The target is the iron(III) transport system substrate-binding protein from Betaproteobacteria.

Target sequence: MNRSLGKWLLGLGATLCLGLPAVSQAQEPSNTDRQALVTAAQNEGSLVWYTSLTQNDSAKLIKDFEQKYGVKVTSWRSGDDNVLQRVMAESKGGAHKADLVQIQIQNMEALSREKLLQRMDLPVLNDLIPGAYPKHKEWAVAQITMFVLAYNTRLLDKQDLPKTYNDLLDPKWKGKLGVESTDYDWFQVVVQSLGGEAGLDLFRQIKQHNDASVRTGHSLLANLVVAGEVPLALNVYQYKAVQLKRSGAPLDWVILPPALAYATAAGVMRDAPHPNAARLFYEYLLGEGQEIMASLDNIPSNIKVASPLQRDDIRFIDVDEALDERDRLEKQFDDIFVRG

Starting minibinder: EIEIYRRKDEDGEVSALIVRFGGYVLILAPEEDNGDPDIKIVYFKKGKLIFEHKIPVSDEEEFERIFKKLIKAIDSNPENAKFFLELLKELEEE

Predicted complex (target, then binder):
Amino acid sequence: MNRSLGKWLLGLGATLCLGLPAVSQAQEPSNTDRQALVTAAQNEGSLVWYTSLTQNDSAKLIKDFEQKYGVKVTSWRSGDDNVLQRVMAESKGGAHKADLVQIQIQNMEALSREKLLQRMDLPVLNDLIPGAYPKHKEWAVAQITMFVLAYNTRLLDKQDLPKTYNDLLDPKWKGKLGVESTDYDWFQVVVQSLGGEAGLDLFRQIKQHNDASVRTGHSLLANLVVAGEVPLALNVYQYKAVQLKRSGAPLDWVILPPALAYATAAGVMRDAPHPNAARLFYEYLLGEGQEIMASLDNIPSNIKVASPLQRDDIRFIDVDEALDERDRLEKQFDDIFVRG
Amino acid sequence: EIEIYRRKDEDGEVSALIVRFGGYVLILAPEEDNGDPDIKIVYFKKGKLIFEHKIPVSDEEEFERIFKKLIKAIDSNPENAKFFLELLKELEEE
């Protein structure tokens, strides 16, 4: 005979082979056909993006993406903390409106800790600069701008600028300094680079001897530099300074070590209503969209995109410290600049 | 006499004004850098903040419409900046 039994054994071998290839292909995001992803996203038709990007920047990214892929992007824009709060509130209420979020990296880590993001282990991550994503891969940096010292070029020459933070003790700086009031994570990194308590003591002395104008709003602080009311600001965004200088404003900038970045990261919601559109846009933001970010005077997170602002010493904040120590860091800043 | 800096957006439209007159500085600009949009009106005298007003907008279209009208009025006639500065000085004296 014949064997029905031999057919069953071959069937078992075939079943085992079929099971292994199918399971492996279904689990590998990098094995997804690019065209199949685009088609699936187009069938979903749209996605919802919550972001802290400016209206100008987000509109340019949306227009380019919609033109390339025919998938509509509806955005809601607010500040980093407000976007975080809305996502948290909607998720607690059982609402799953956002497909993808892009806000500051510590706020993205807060979403990851709440299990609201999904892991996106995609080939595009290999194109990103060092430190652009954590080991869990639930978010990746899509916007980078440096914190810079901005100065008024009608009032100051470049050779007169501080070369170290210790130089801010010089009495010539009395009444000439400005600080944006919300960057306590930037301040922590600067302070730690100066030896922790020794760095705090330095800034207490700078504030005591020379004062500092404390303003809320990075755009306001940069415009005060342009107006000459703040000859030297310590924490301006580089993209703002570049744009103001290009427009003919009497402003320029320098970076004192450490070269610290403000960065936003993109992440796909675990319960994204339009998962294929969300993934397509996520890949776009980390890839094709980086050309647009560079054209808007940001530093691209993707090494394949050229920028005159690119540098190899970019430092990101410690997201865990920024989250776990927020009240202490805010008090530390406020005690020196607001109450001191 | 009066010194005006006009920031232009990428479409060439005036998006912010900084006006200096007689030791005063007026800044009329949106604040939208990673925060909620509003219109900042700040007025300095000899390095001292005299007046700061924040006009929150509930609708981005309304915010843009109001801001563009204000910019156009000041930009079309520099004397509108002087009238606004004189009004702010009167508010300071109260």

All structures and binding outcomes here are computed predictions, not measurements.

## Mutant 1

Q: Binder strand residue E31 hydrogen-bonds to the backbone of target H218, S219 and L220, while L49 grazes target R215. Do E31D and L49I give better predicted affinity than the parent, the best design so far?

A: No, poorer, so the parent stays. The mutant cannot be placed reliably on the target. Aspartate may be too short to reach that backbone.

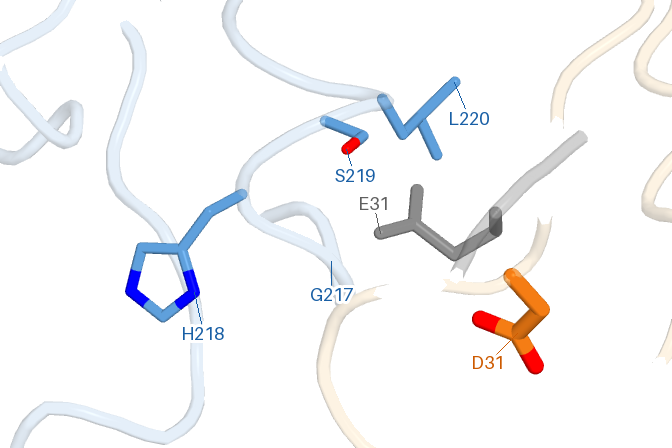
E31D near target G217–L220, with the old side chain gray, the new orange and target residues blue. In every panel, a dashed line is a polar contact in that particular model; only those that persist from model to model count as bonds in the text.

## Mutant 2

Q: On the binder's strands, A16 makes no lasting contact and A29 brushes target N223; loop residue N34 hydrogen-bonds to target Y237 and Y262. Say whether A16S, A29V and N34Q hurt or help predicted binding.

A: They help, and all carry forward. S16 and Q34 touch lightly, while V29 rests against target S219, L220 and N223. Valine plausibly covers this helix better, though its contribution is not isolated.

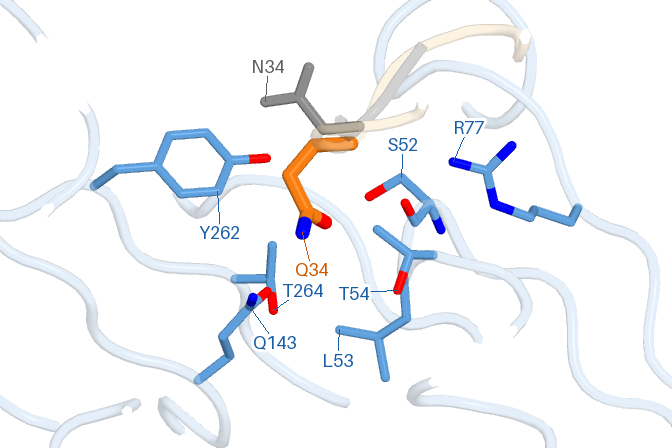
N34Q near target S52, R77 and Y262.

## Mutant 3

Q: Binder Q34 skims target G79, D80, Y237 and Y262. On strand 5, L49 grazes target R215 and E52 salt-bridges it. Is predicted binding better after Q34G, L49Q and E52D, or not?

A: It is worse. G34 makes only light contact. Q49 hydrogen-bonds to target R215, but apparently cannot compensate for the salt bridge that the shorter D52 loses.

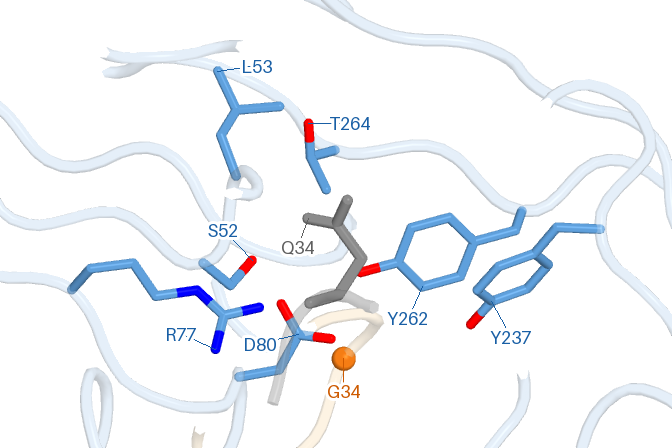
Q34G near target D80, Y237 and Y262.

## Mutant 4

Q: Binder loop residue D33 lies against target H218 and Y237, and strand residue K40 against target L220. How do D33G and K40E change affinity?

A: They are predicted to lower it sharply. No dependable pose emerges. Glycine may loosen the loop, and glutamate may repel the binder's nearby acidic residues.

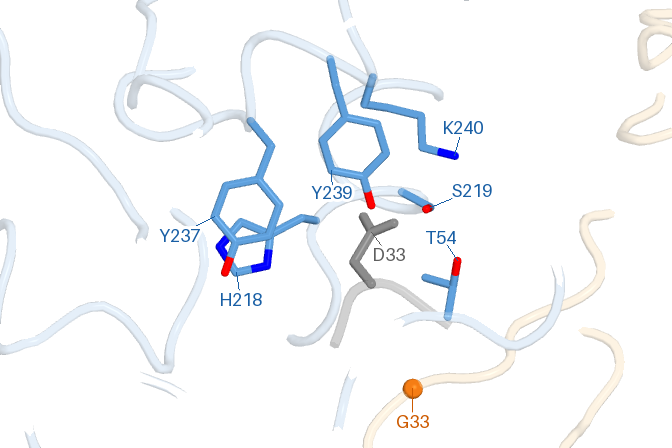
D33G overlaid on the parent's pose, near target H218, Y237 and Y239.

## Mutant 5

Q: Binder strand residue E3 salt-bridges target R154, Q34 skims target Y237 and Y262, and K40 meets target L220. Do E3S, Q34N and K40H improve on the parent's predicted affinity?

A: No, it is poorer. N34 hydrogen-bonds to target T182 and H40 still meets target L220. Uncharged S3 loses the salt bridge, a possible cost.

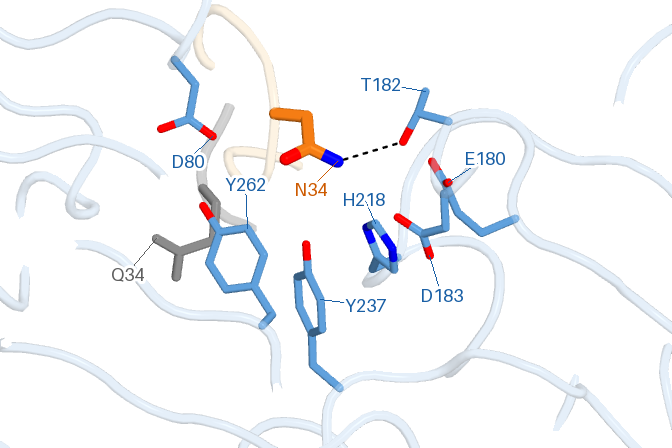
Q34N near target T182 and Y237, with the parent overlaid on the new pose.

## Mutant 6

Q: On the binder's strands, R7 rests on target S247 and P30 grazes target S219. Say whether R7Y and P30K hurt or help predicted binding.

A: They help greatly, and both join the parent. The pose shifts, and Y7 nestles among target V226, L244, S247, G248 and A249, while K30 remains peripheral. An aromatic ring probably suits this largely nonpolar patch, although removing proline may also matter.

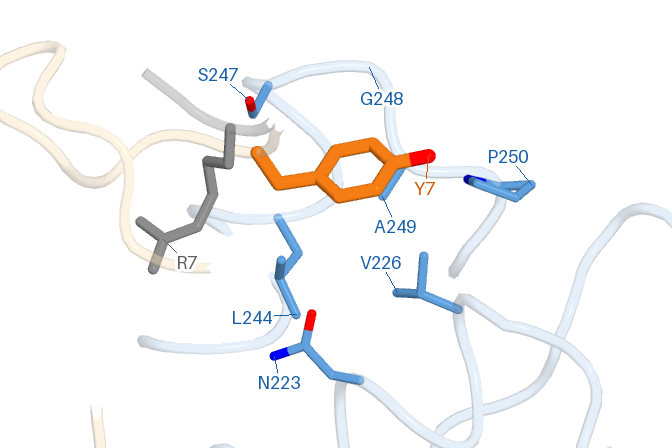
R7Y near target V226, L244, S247 and A249.

## Mutant 7

Q: In the binder's sheet, I18 contacts target V226 and A227, V29 covers target S219, L220 and N223, and E52 pairs with target R215. Is predicted binding better after I18L, V29M and E52D?

A: No, it is worse. M29 keeps the same partners, but L18 loses target V226 and D52 loses the salt bridge. Side-chain shape and reach seem to matter even when chemistry is conserved.

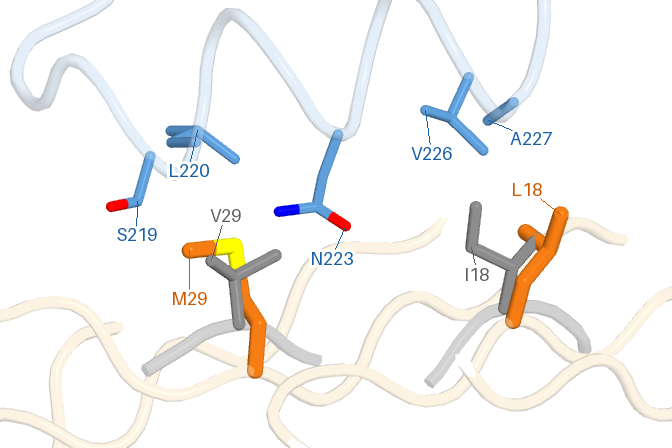
V29M and I18L near target L220, N223, V226 and A227.

## Mutant 8

Q: Binder strand residue R20 hydrogen-bonds to the target backbone at A227, and E31 does so at target S219 and L220. How do R20E and E31R change affinity?

A: They are expected to lower it. Those bonds disappear, and R31 bonds to the backbone of target T216 instead. Swapping hydrogen-bond donors and acceptors likely mismatches both sites.

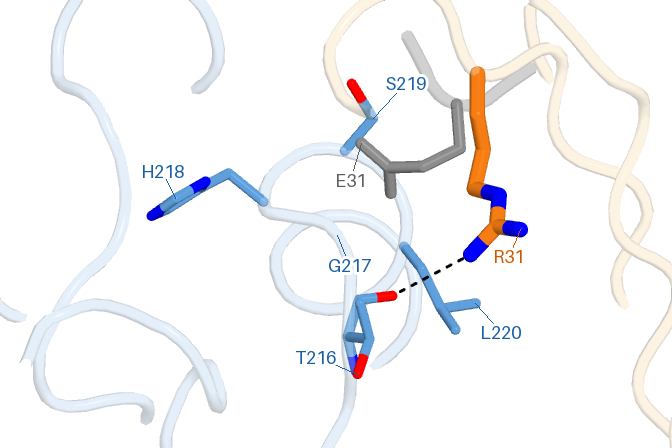
E31R near target T216–L220.

## Mutant 9

Q: Binder loop residue E10 salt-bridges target R246 and touches target L296, beside acidic D297. Binder helix residue E60 meets target Q55 and salt-bridges target R77. Do E10H and E60N give better predicted affinity?

A: No, about equal, so neither is kept. H10 retains target L296 and N60 target Q55, but both salt bridges go. They may contribute little, or relief of repulsion from target D297 may offset their loss.

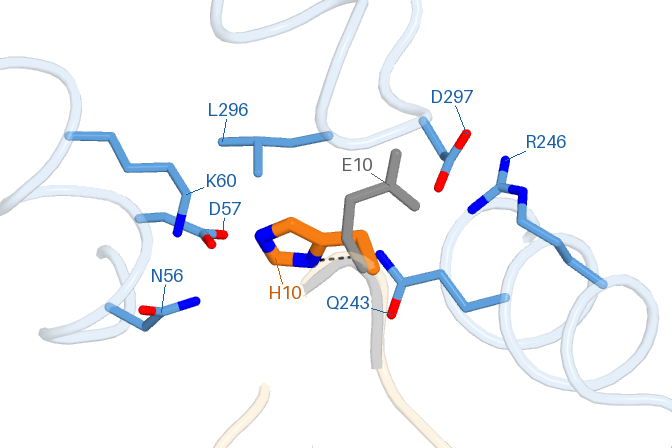
E10H near target R246, L296 and D297.

## Mutant 10

Q: Binder E10 and E52 pair with target R246 and R215 respectively, while E31 holds the backbone of target S219 and L220. Say whether E10K, E31R and E52I hurt or help predicted binding.

A: They hurt badly. K10 finds a salt bridge with target D57, but I52 cannot form one, and R31 sits near positively charged target R77. Repulsion probably compounds the lost backbone bonds.

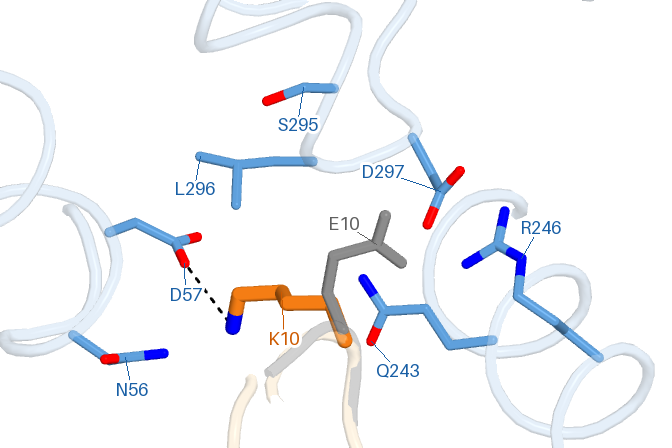
E10K near target D57, Q243 and L296.

## Mutant 11

Q: Binder E10 contacts target R246 and L296. Loop residue P37 brushes target R77, which binder E60 salt-bridges. Is predicted binding better after E10P, P37M and E60D, or not?

A: Much better, and all three carry forward. P10 fits against target Q243 and L296, M37 lies against target R77, and D60 keeps the bridge. Binder D33 gains hydrogen bonds to target S219 and Y239. Proline may stiffen its loop while methionine adds packing, but their effects cannot be separated.

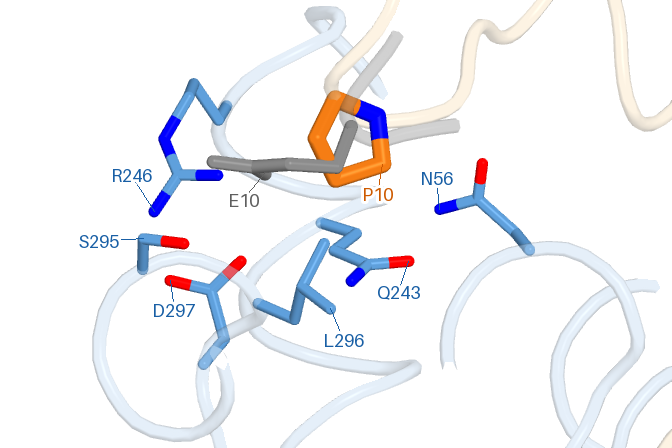
E10P near target Q243 and L296.

## Mutant 12

Q: Binder strand residue I27 contacts target L224 and A227. In the loops, G35 shares a backbone hydrogen bond with target S52, and D59 has no stable partner. How do I27V, G35K and D59S change affinity?

A: Predicted affinity falls. K35 salt-bridges target D183 but releases target S52, V27 loses target A227, and S59 stays free. Binder D33 also loses its bonds to target S219 and Y239, suggesting that lysine rearranges the loop.

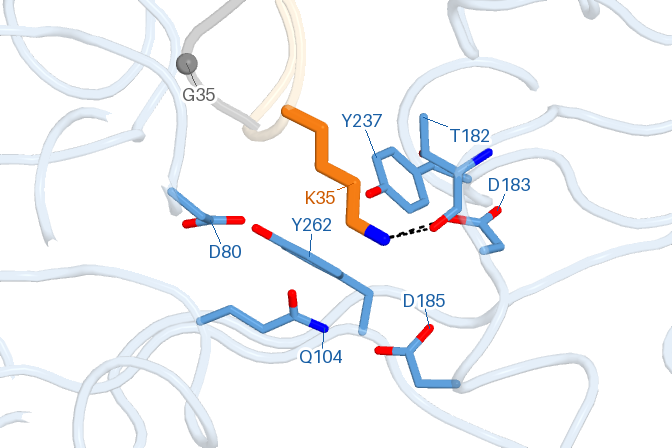
G35K near target T182, D183 and Y262, with the parent overlaid on the new pose.

## Mutant 13

Q: Binder R20 and loop residue E32 hydrogen-bond to the target backbone at A227 and Q55 respectively. Do R20F and E32N give better predicted affinity than the parent has?

A: No, far poorer. The pose is too uncertain to assign contacts. Phenylalanine cannot replace arginine's hydrogen bond, and asparagine may lack glutamate's reach.

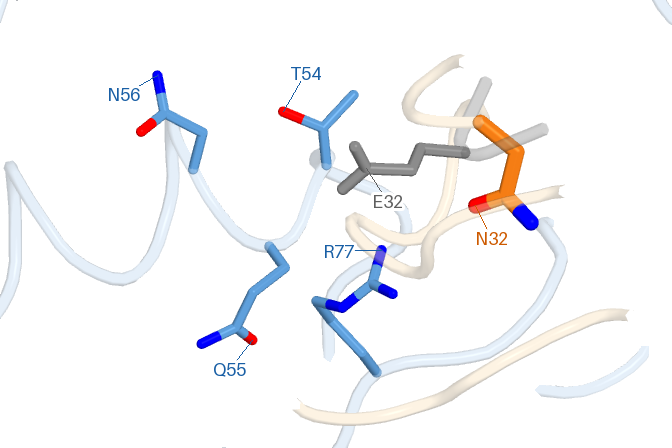
E32N overlaid on the parent's pose, near target T54 and Q55.

## Mutant 14

Q: Binder E31 holds the backbone of target H218–L220, and G35 that of target S52. Say whether E31H and G35T hurt or help predicted binding.

A: They hurt greatly. H31 only rests on target G217, and T35 skims target S78 and G79. Histidine probably caps the target helix poorly, and branched threonine may distort the binder's loop.

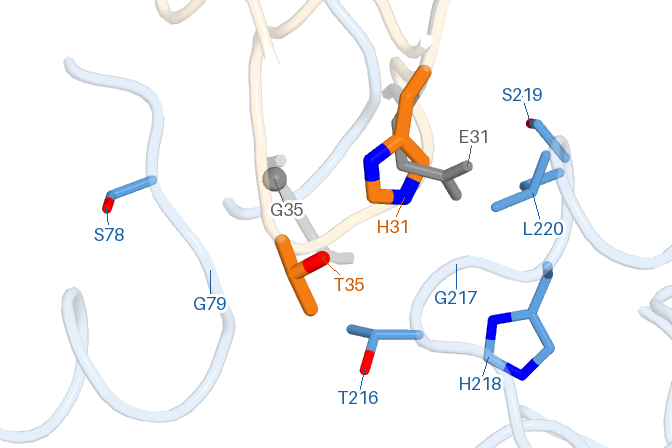
E31H and G35T near target S78, G79 and G217–L220.

## Mutant 15

Q: Binder I27 meets target L224 and A227, E32 meets target T54 and Q55, and loop residue D36 grazes target R77. Is predicted binding better after I27V, E32N and D36E?

A: No, it is worse. V27 again loses target A227, N32 switches to a hydrogen bond with target K240, and E36 remains marginal. Shortening binder positions 27 and 32 likely sacrifices useful contact.

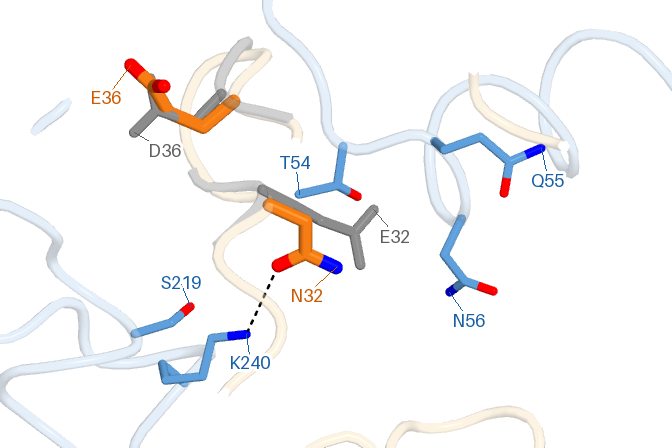
E32N and D36E near target T54, Q55 and K240.

## What the target wants

Mutant 11 is the best design, with far better predicted binding than the start. It carries R7Y, E10P, A16S, A29V, P30K, N34Q, P37M and E60D.

Final sequence: EIEIYRYKDPDGEVSSLIVRFGGYVLILVKEEDQGDMDIKIVYFKKGKLIFEHKIPVSDDEEFERIFKKLIKAIDSNPENAKFFLELLKELEEE

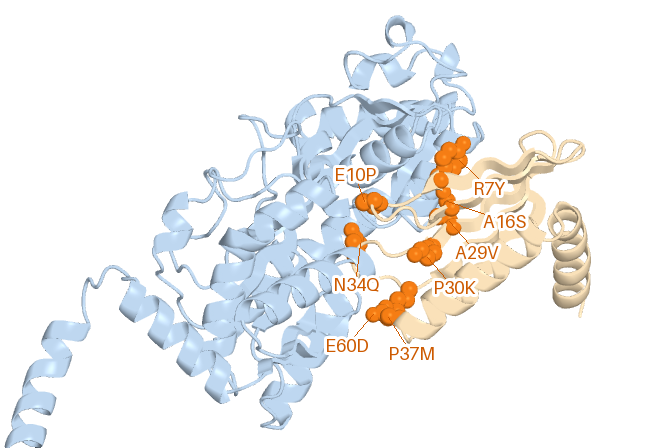
The final complex, with the target pale blue, the binder pale orange and side chains that differ from the start as orange spheres.

Replacements always come in groups here, so individual preferences are inferences. The predictions favor a nonpolar sheet face against the target's S219–A227 helix, built from binder I18, I27, V29, V42 and F44, with aromatic Y7 extending to target L244. They also favor hydrogen bonds to the target backbone from binder R20, E32, K40 and especially E31, whose carboxylate suits the start of that helix.

In the binder's loops, the favored set is P10 and M37 for packing, polar D33 and Q34 against the target's tyrosines, and glycine at 35. The predictions disfavor mutants that replace E31, enlarge G35, strip D33 while reversing K40's charge, or shorten I27, E32 or E52. A new salt bridge does not appear to repay lost backbone bonds and packing.